An antibody Fv against a Thermococcus CpXC domain

The surface covered by the starting antibody was largely nonpolar: a methionine in one loop, a proline-rich turn, and a run of phenylalanine, leucine and isoleucine along the strand that follows. It belongs to a CpXC domain-containing protein from Thermococcus sp. 21S7. All structures and binding effects described here were predicted by computation, and none was measured in a laboratory.

Target sequence: MSSSFVECKILSIKVPVKCLKCGNTFEVDAWIADEQTTEIKDMGPEVQRIIEYDGECPKCGNHLYFEIYSWEYPPGFLEEIEIDHKEGIDFT

Starting antibody: VH: QVQLKESGPGLVAPSQSLSITCTVSGFSLTDHGVHWVRQPPGKGLEWLGIIWPGDPKSYDSALMSRLSISKDNSKSQVFLKMNSLQSTDTAMYYCASGDYDLGYAIVYWGQGTLVTVSA VL: DVLMTQTPLSLPVSLGDQASISCRSSQILDNLLGEANLEWYLQKPGQSPKLLIYKASNRFSGVPDRFSGSGSGTDFTLKISGVEAEDLGVYYCFQADPSSSTFGGGTQLEIK

Predicted starting complex, target first:
């Protein structure tokens, strides 16, 4: 008997948002477009991610887009975000 | 496969010091931190502290003056030391490790070692 | 340090009922993206704790879908729809933080 172990990489995260056209609040599945270790620090690696979403409000159809950078440090803990661009949406 | 196992003294006299060794396998202490958690008999879980891969440490604020966590990466061992023991320190002591992809949720637990503080 | 308050301390239920356990923190647990590193654990008698829920609402691998976590800010809930005999034990919430983490006081689930 043989077994294989496959390590699945997380490709998306759930992000709570608000549509600026109709005020609807909901979660989106935002895409992790890039991920890299920026530094090895005392509590482990610091990981930068580019997180993107491009879609429509489920209530009103408004176009929703964002691109943000996140830094996770220590591993498992969100340290910082930077909003690079957004359209039609705000973060709750 | 990830495993953690605690080894402690069993019985300790009051006012003495406690030393417990956690031996890990299936991961490197240079990659993952290790928590210490205790549970007095019939009572709830109490978080004691964590040692991070690069050696930073955090402790429960109420116990920090009596606690020391250290490790030997080459031996895959983490050490818990607690001074000035009292009967209220009688507990099952666990070491445990988190999973980074799960918000550092604690997935891997040792079986625990009972430490009894009695005259 | 963050204080974690669980209610109730003891929760007797009949098999098949819904159970609801509350956890309240003394501080907002949400991060900059609105996620909370809030976890739920089950400890069965004589066993080490087992992870059920992470980041407030995500079921860990192998956890039945009758378990659901919800909440944000300072108020969190674990629900068990259709309680089974294997669900007996003590449930703990846990707030994870790099500098200081805290367990709730526990809720004992009892089958009548």
């Amino acid at each position: 008997m043989s077994s294989s172990f496959v390590e699945c990489k997380i490709l998306s995260i759930k992000v709570p948002v608000k549509c600026l056209k109709c005020g609807n609040t909901f979660e989106v599945d935002a895409w992790i477009a890039d991920e890299q270790t920026t530094e090895i620090k005392d509590m482990g690696p610091e990981v930068q991610r580019i997180i993107e979403y491009d879609g429509e409000c489920p209530k009103c159809g408004n176009h929703l887009y964002f691109e943000i950078y996140s830094w996770e440090y220590p591993p498992g803990f969100l340290e910082e975000i930077e909003i690079d661009h957004k359209e039609g949406i705000d973060f709750t | 496969q990830v495993q953690l196992k605690e080894s402690g003294p069993g019985l300790v006299a009051p006012s003495q010091s406690l030393s417990i060794t956690c031996t890990v396998s299936g991961f490197s202490l240079t990659d993952h931190g290790v928590h210490w958690v205790r549970q007095p008999p019939g009572k709830g879980l109490e978080w004691l502290g964590i040692i991070w891969p690069g050696d930073p440490k955090s402790y429960d604020s109420a116990l920090m003056s009596r606690l020391s966590i250290s490790k030997d990466n080459s031996k895959s061992q983490v050490f818990l030391k607690m001074n000035s023991l009292q009967s209220t320190d009688t507990a099952m002591y666990y070491c445990a490790s988190g999973d980074y992809d799960l918000g550092y949720a604690i997935v891997y637990w040792g079986q625990g070692t009972l430490v009894t503080v009695s005259a | 340090d963050v204080l974690m308050t669980q209610t109730p301390l003891s929760l007797p239920v009949s098999l098949g009922d819904q159970a609801s356990i509350s956890c309240r923190s003394s501080q907002i647990l949400d991060n900059l993206l609105g996620e909370a590193n809030l976890e739920w654990y089950l400890q069965k008698p004589g066993q080490s704790p087992k992870l059920l829920i992470y980041k407030a609402s995500n079921r860990f691998s192998g956890v039945p879908d009758r378990f659901s976590g919800s909440g944000s800010g300072t108020d969190f809930t674990l629900k068990i729809s259709g309680v089974e005999a294997e669900d007996l034990g003590v449930y703990y919430c846990f707030q994870a933080d790099p500098s200081s983490s805290t367990f709730g006081g526990g809720t004992q689930l009892e089958i009548k």

Residues are numbered sequentially along each chain, without an antibody numbering scheme. At the start, heavy-chain CDR-H2 lay over target Asp42 and Met43, light-chain CDR-L1 covered target Leu78 and Ile81, and CDR-L3 met target Pro74 and Phe77. Each candidate was compared with its parent, the best design up to that point.

The first candidate changed light-chain Glu35 to Gln, a predicted gain. The glutamate in CDR-L1 had only grazed target Lys14, and the glutamine grazed Ile13 and Lys14, so local contacts explained little. Elsewhere, heavy-chain Val2, Phe27 and His32 gathered around target Phe5. Removing a negative charge may have suited this acidic target. Gln35 was carried forward.

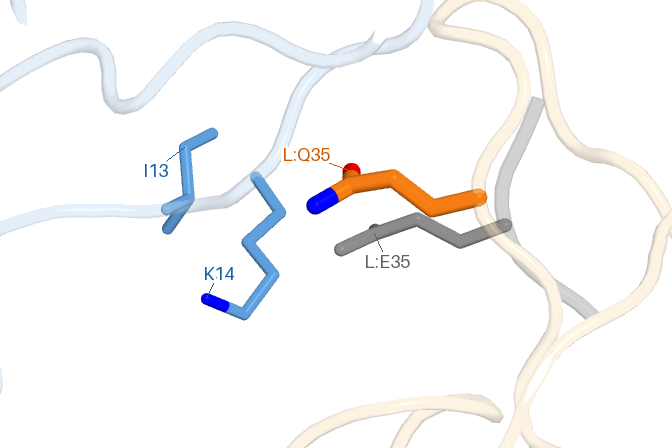
Light-chain Glu35 to Gln beside target Ile13 and Lys14, with the old side chain gray, the new one orange and target residues blue. Here and below, any dashes link polar atoms that lie close in one sampled model; the text counts only contacts that most of the models share.

Heavy-chain Asp31 to Thr, Pro53 to Val and Tyr108 to Leu were together computed to be favorable. Thr31 reached target Met1, where the aspartate had made no lasting contact. Val53 kept the proline's contact with target Met43, and Leu108 kept the tyrosine's with Phe5, now joined by heavy-chain Val107. Light-chain Ser57 also gained a hydrogen bond to target Glu27. The credit could not be divided from this candidate alone, and all three substitutions entered the parent.

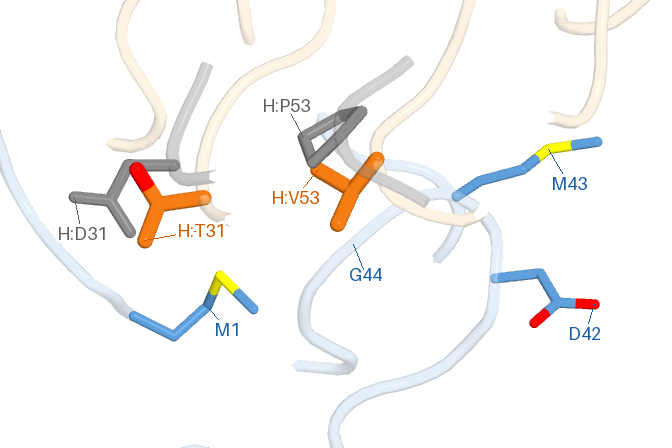
Heavy-chain Pro53 to Val and Asp31 to Thr, with target Met1, Asp42, Met43 and Gly44.

With heavy-chain Asp101 to Phe, predicted affinity decreased. This CDR-H3 aspartate had hydrogen-bonded to target Ser4 while sitting close to the like charge of target Glu35. Phenylalanine removed that repulsion and still touched Ser4, but its ring could not accept a hydrogen bond. The bond was apparently worth more than the relief, and Asp101 stayed.

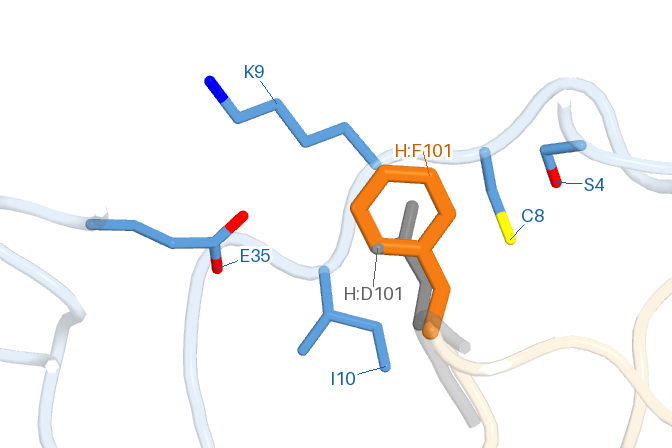
Heavy-chain Asp101 to Phe among target Ser4, Ile10 and Glu35.

A candidate combining heavy-chain Thr31 to His, heavy-chain Tyr104 to Lys and light-chain Asn58 to Asp was predicted to bind worse. Asp58 formed a salt bridge with target Lys14, which the asparagine had rested against. However, His31 scarcely reached target Met1, Lys104 gave up the tyrosine's contact with Pro75, and heavy-chain Asp101 lost its bond to Ser4. These losses may have outweighed the new charge pair, and the set was dropped.

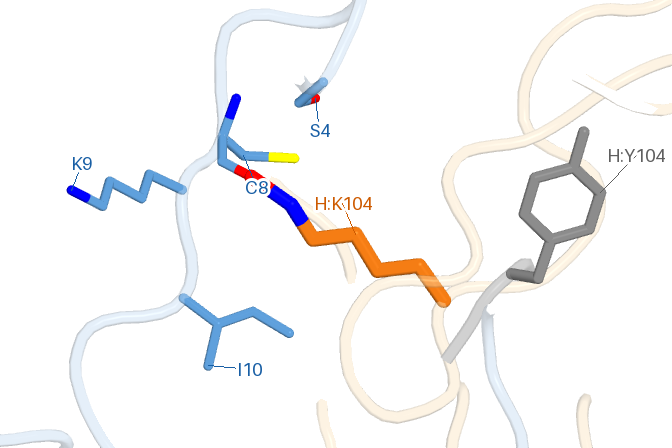
Heavy-chain Tyr104 to Lys, with the old binder overlaid on the new pose and target Ser4, Cys8, Lys9 and Ile10 drawn.

Returning heavy-chain Leu108 to Tyr was disfavored by the calculation. Leucine had nestled against target Phe5, whereas tyrosine now only brushed Glu7. Heavy-chain His32 also lost target Ser3, and heavy-chain Asp99 lost its hydrogen bond to Ser4. The smaller aliphatic side chain seemed to let the target's N-terminal segment seat better, which supported keeping Leu108.

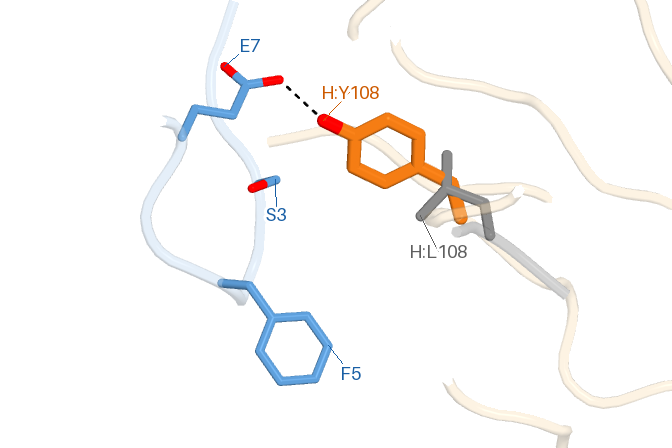
Heavy-chain Leu108 to Tyr near target Ser3, Phe5 and Glu7.

Light-chain Gly34 to Leu gave a predicted loss. Glycine had lain at the fringe of target Pro16 and Thr92, and leucine made firmer contact with Pro16. Its neighbor, light-chain Leu33, lost target Ile68, however, and heavy-chain Trp52 lost Pro75. CDR-L1 may need glycine's small size or backbone freedom here, and Gly34 remained.

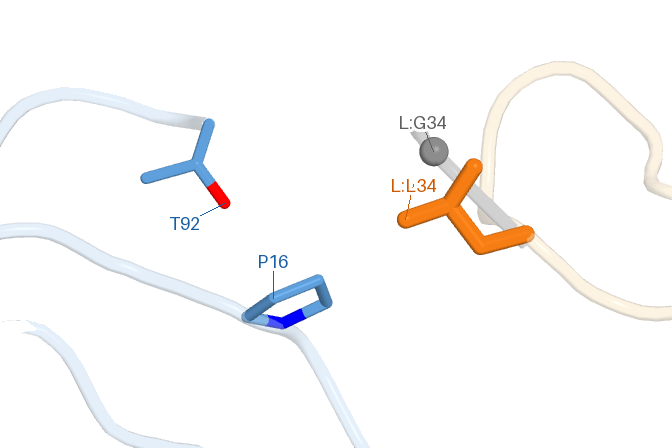
Light-chain Gly34 to Leu beside target Pro16 and Thr92.

Predicted affinity fell when heavy-chain Val53 to Arg was combined with light-chain Leu33 to Gly and Phe60 to Tyr. Arg53 traded target Met43 for Ile40, Gly44 and a hydrogen bond to the Lys41 backbone. Gly33 all but vacated the hydrophobic patch of target Ile68, Leu78, Ile81 and Phe91, and Tyr60 lost the phenylalanine's contact with Val6. The pose shifted, drawing heavy-chain Val2 and Phe27 off target Phe5. No single substitution could be blamed, and none was kept.

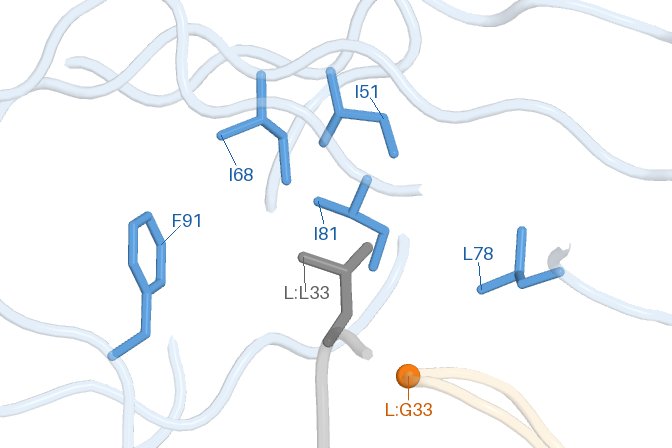
Light-chain Leu33 to Gly facing target Ile68, Leu78, Ile81 and Phe91.

Light-chain Leu33 to Phe, on its own, was computed to be strongly unfavorable. The ring touched more of the target than leucine had, adding Ile13, Val15, Ile51 and Ser70 while leaving Phe91. Meanwhile, hydrogen bonds from light-chain Gln35 to the target Lys14 backbone and from light-chain Ser57 to target Glu27 disappeared. The ring was probably too bulky to fit without displacing its neighbors, so extra contact did not mean a better fit. The parent kept leucine.

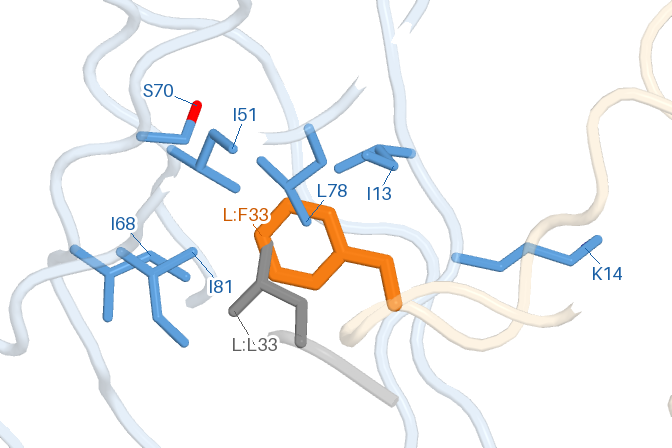
Light-chain Leu33 to Phe among target Ile13, Ile51, Ile68, Ser70, Leu78 and Ile81.

Changing light-chain Pro98 to Glu left predicted affinity about the same. Both side chains in CDR-L3 lay against target Pro74 and Phe77, the glutamate presumably using its methylene groups in place of the proline ring. The parent was unchanged.

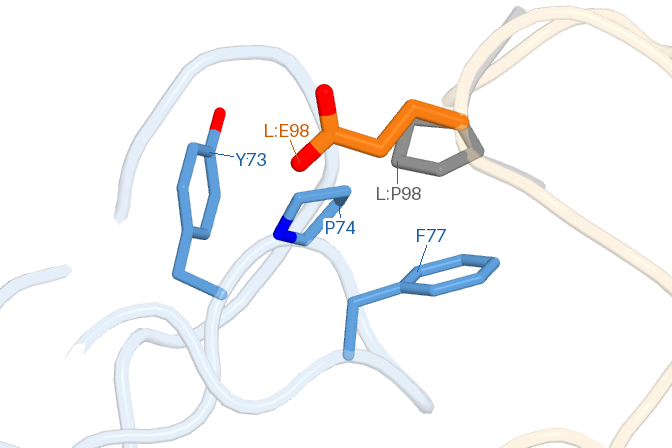
Light-chain Pro98 to Glu near target Tyr73, Pro74 and Phe77.

The candidate with light-chain Ser61 to Phe was predicted to bind better. The serine in CDR-L2 had made no consistent target contact, whereas phenylalanine reached Cys8, and heavy-chain Ser97 came against target Phe5. A large nonpolar side chain likely helped by covering surface that serine was too short to reach. This became the parent.

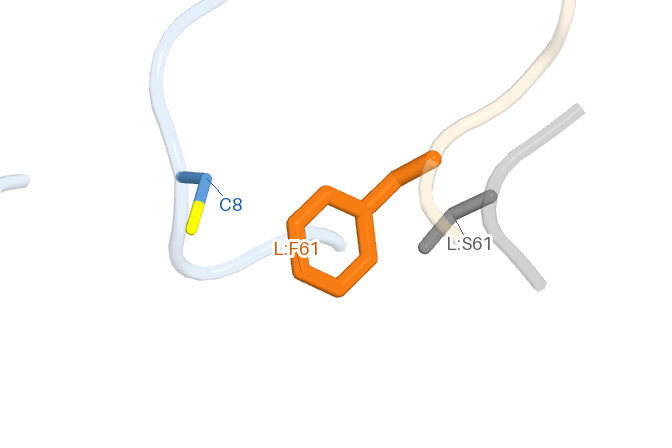
Light-chain Ser61 to Phe beside target Cys8.

Light-chain Ala96 to Pro was essentially neutral in the calculation. Alanine had no stable target contact in this parent, and proline touched Phe77. That added contact brought no evident benefit, so Ala96 stayed.

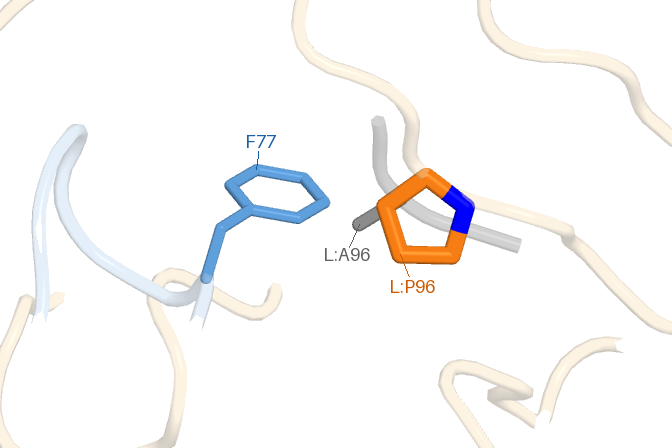
Light-chain Ala96 to Pro next to target Phe77.

For light-chain Pro98 to Lys, the result was a predicted loss. Lysine met target Pro74 and Phe77 just as proline and glutamate had, although distant heavy-chain Ser97 lost target Phe5. The contacts did not explain why lysine fared worse when glutamate was tolerated. Proline was retained.

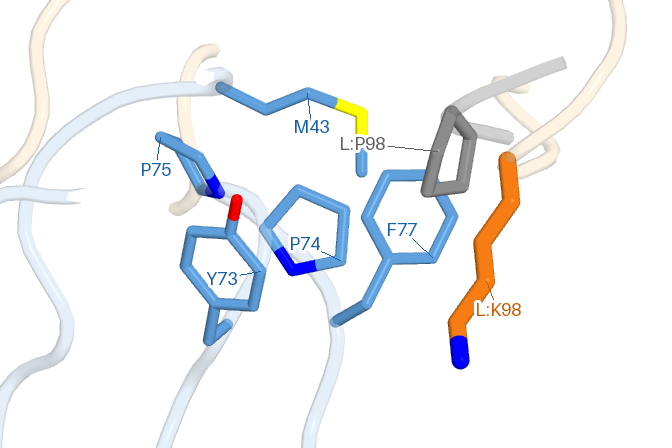
Light-chain Pro98 to Lys near target Met43, Pro74, Pro75 and Phe77.

Predicted affinity increased with heavy-chain Leu102 to Ile and light-chain Leu33 to Ile. Ile102 stayed against target Ile10. Ile33 kept target Ile68, Leu78 and Ile81 and exchanged Phe91 for Val15. Both substitutions moved a branch point without changing size, so a subtle improvement in fit was plausible, though either could have supplied it. Both were carried forward.

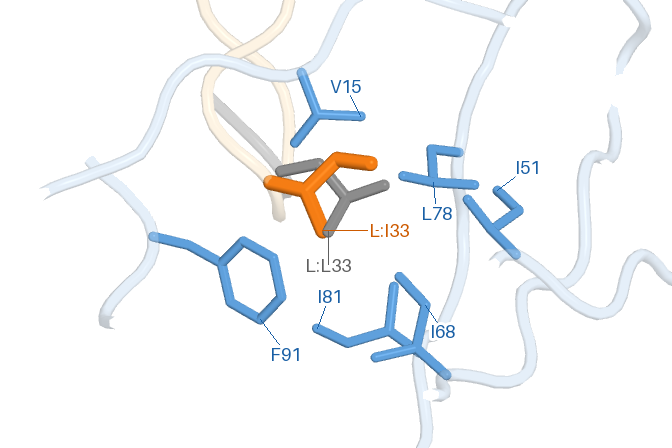
Light-chain Leu33 to Ile among target Val15, Ile68, Leu78, Ile81 and Phe91.

Heavy-chain Gly33 to Tyr, paired with heavy-chain Asp101 to Phe, produced a large predicted loss. Tyr33 only skimmed target Pro75 from a position that had made no regular contact. Phe101 forfeited the hydrogen bond to target Ser4 and hardly met Ile10 or Glu35. Next door, heavy-chain Tyr100 lost target Ser3 and its backbone hydrogen bond to Arg49, suggesting that CDR-H3 had been unsettled. Neither substitution was kept.

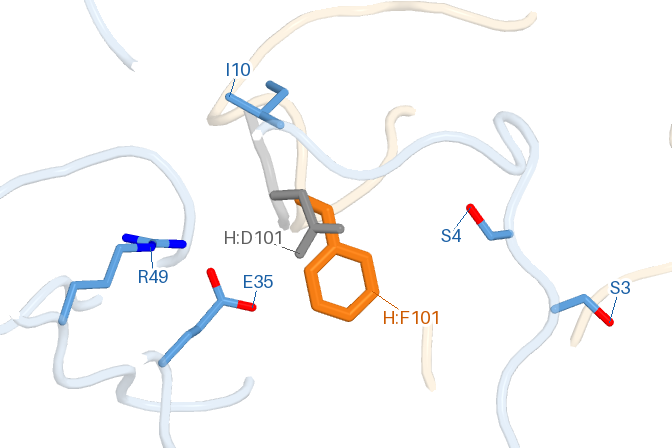
Heavy-chain Asp101 to Phe with target Ser3, Ser4, Ile10, Glu35 and Arg49.

Heavy-chain Asp101 to Phe with light-chain Leu32 to Ile was heavily disfavored by the calculation. Phe101 again touched target Ser4 without bonding to it. Ile32 held target Leu78 and Ile81 but lost the leucine's contact with Glu80, and light-chain Ile33 slipped off target Val15. Weakening both sites may have compounded the cost, and the parent stood.

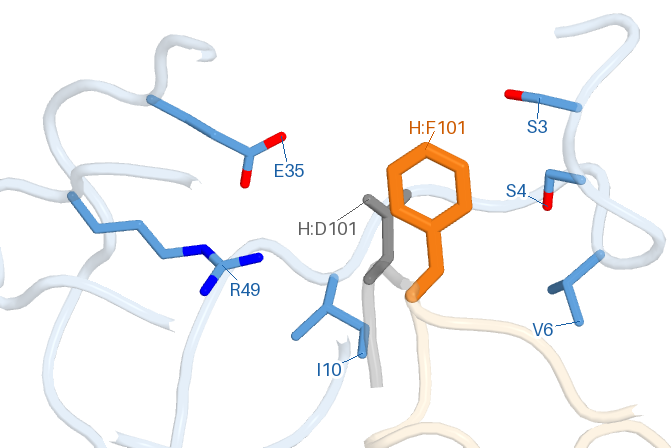
Heavy-chain Asp101 to Phe near target Ser4, Val6, Ile10 and Glu35.

The candidate carrying heavy-chain Gly33 to Tyr, Asp99 to Thr and Ile102 to Leu was predicted to bind far worse. Tyr33 settled against target Pro75, and Leu102 still met Ile10. Asp99, however, had hydrogen-bonded to target Ser4 and the backbone of Phe5 and Val6, while the shorter, uncharged threonine merely grazed Val6. Heavy-chain Tyr100 again lost Ser3 and Arg49. Losing the carboxylate's network was a likely cause, though it was not isolated, and the set was discarded.

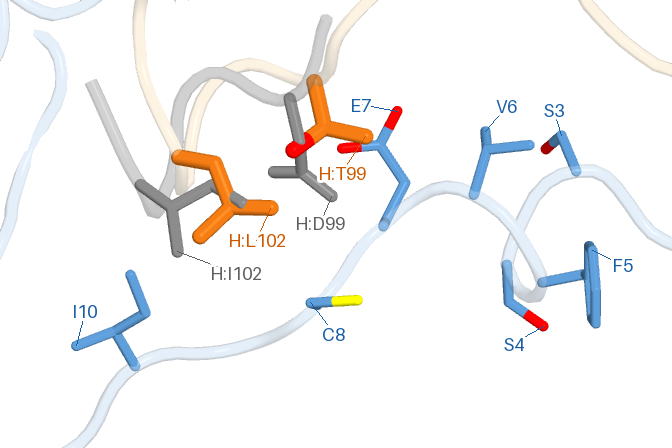
Heavy-chain Asp99 to Thr and Ile102 to Leu along target Ser4, Phe5, Val6 and Ile10.

Combining heavy-chain Asp101 to Phe with light-chain Ile33 to Leu and Arg59 to Leu sharply decreased predicted affinity. The bond from position 101 to target Ser4 vanished, as did the one from heavy-chain Tyr100 to target Arg49. Leu33 lost target Val15, and neither residue at position 59 engaged the target. Phe101 was the natural suspect, having been disfavored alone, but its partners may have contributed. The parent was retained.

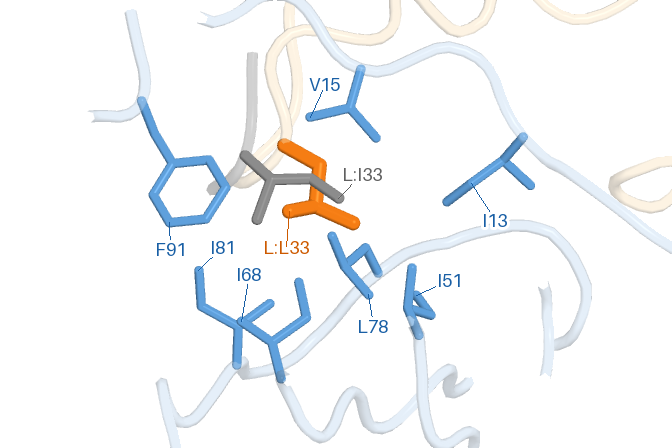
Light-chain Ile33 to Leu with target Val15, Ile68, Leu78 and Ile81.

Light-chain Ile33 to Leu by itself made no appreciable predicted difference. Leucine gave up target Val15 and regained Phe91, keeping Ile68, Leu78 and Ile81. The patch evidently accepted either isomer, so this reversal was unlikely to explain the preceding loss, and the earlier paired gain may have owed more to heavy-chain Ile102. Ile33 stayed.

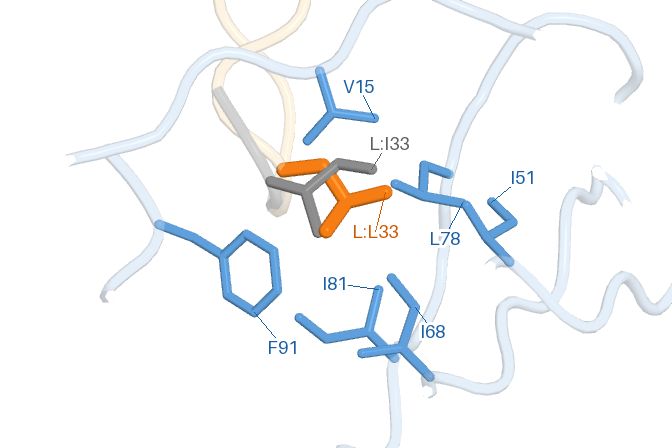
Light-chain Ile33 to Leu among target Val15, Ile51, Ile68, Leu78, Ile81 and Phe91.

The best design was therefore the candidate that introduced the two isoleucines. It carried heavy-chain Thr31, Val53, Ile102 and Leu108 with light-chain Ile33, Gln35 and Phe61. It was predicted to bind far better than the starting antibody, with a confidently modelled interface.

Final antibody: VH: QVQLKESGPGLVAPSQSLSITCTVSGFSLTTHGVHWVRQPPGKGLEWLGIIWVGDPKSYDSALMSRLSISKDNSKSQVFLKMNSLQSTDTAMYYCASGDYDIGYAIVLWGQGTLVTVSA VL: DVLMTQTPLSLPVSLGDQASISCRSSQILDNLIGQANLEWYLQKPGQSPKLLIYKASNRFFGVPDRFSGSGSGTDFTLKISGVEAEDLGVYYCFQADPSSSTFGGGTQLEIK

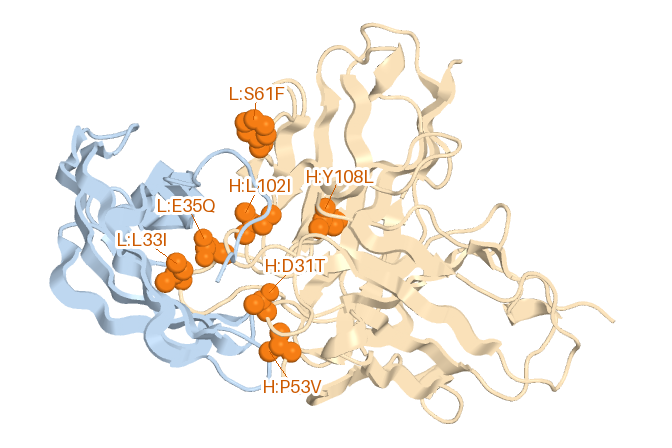
The whole final complex, with the target pale blue, the binder pale orange and side chains that differ from the start as orange spheres.

The predictions favored a binder that held the target's N-terminal segment with both polar and nonpolar groups. Heavy-chain Asp99 and Asp101 supplied hydrogen bonds around target Ser4, while heavy-chain Val2, Phe27, His32, Val107 and Leu108 surrounded Phe5, with leucine preferred to tyrosine at 108. Light-chain Phe60 and Phe61 covered target Val6 and Cys8, and heavy-chain Ile102 met Ile10. The target patch around Ile68, Leu78 and Ile81 suited a medium aliphatic side chain at light-chain 33, beside Leu32, a glycine at 34 and a neutral glutamine at 35. Heavy-chain Trp52 and Val53 on target Met43, heavy-chain Tyr100 and Tyr104 on Pro75, and light-chain Pro98 on Pro74 and Phe77 provided further nonpolar cover.

The calculations disfavored phenylalanine at heavy-chain 101 or light-chain 33, leucine at light-chain 34 and lysine at light-chain 98. Combinations that removed heavy-chain Asp99, put tyrosine at heavy-chain 33 or emptied the hydrophobic patch also fared poorly. Added bulk was favored where it reached uncovered surface and left the existing hydrogen bonds intact.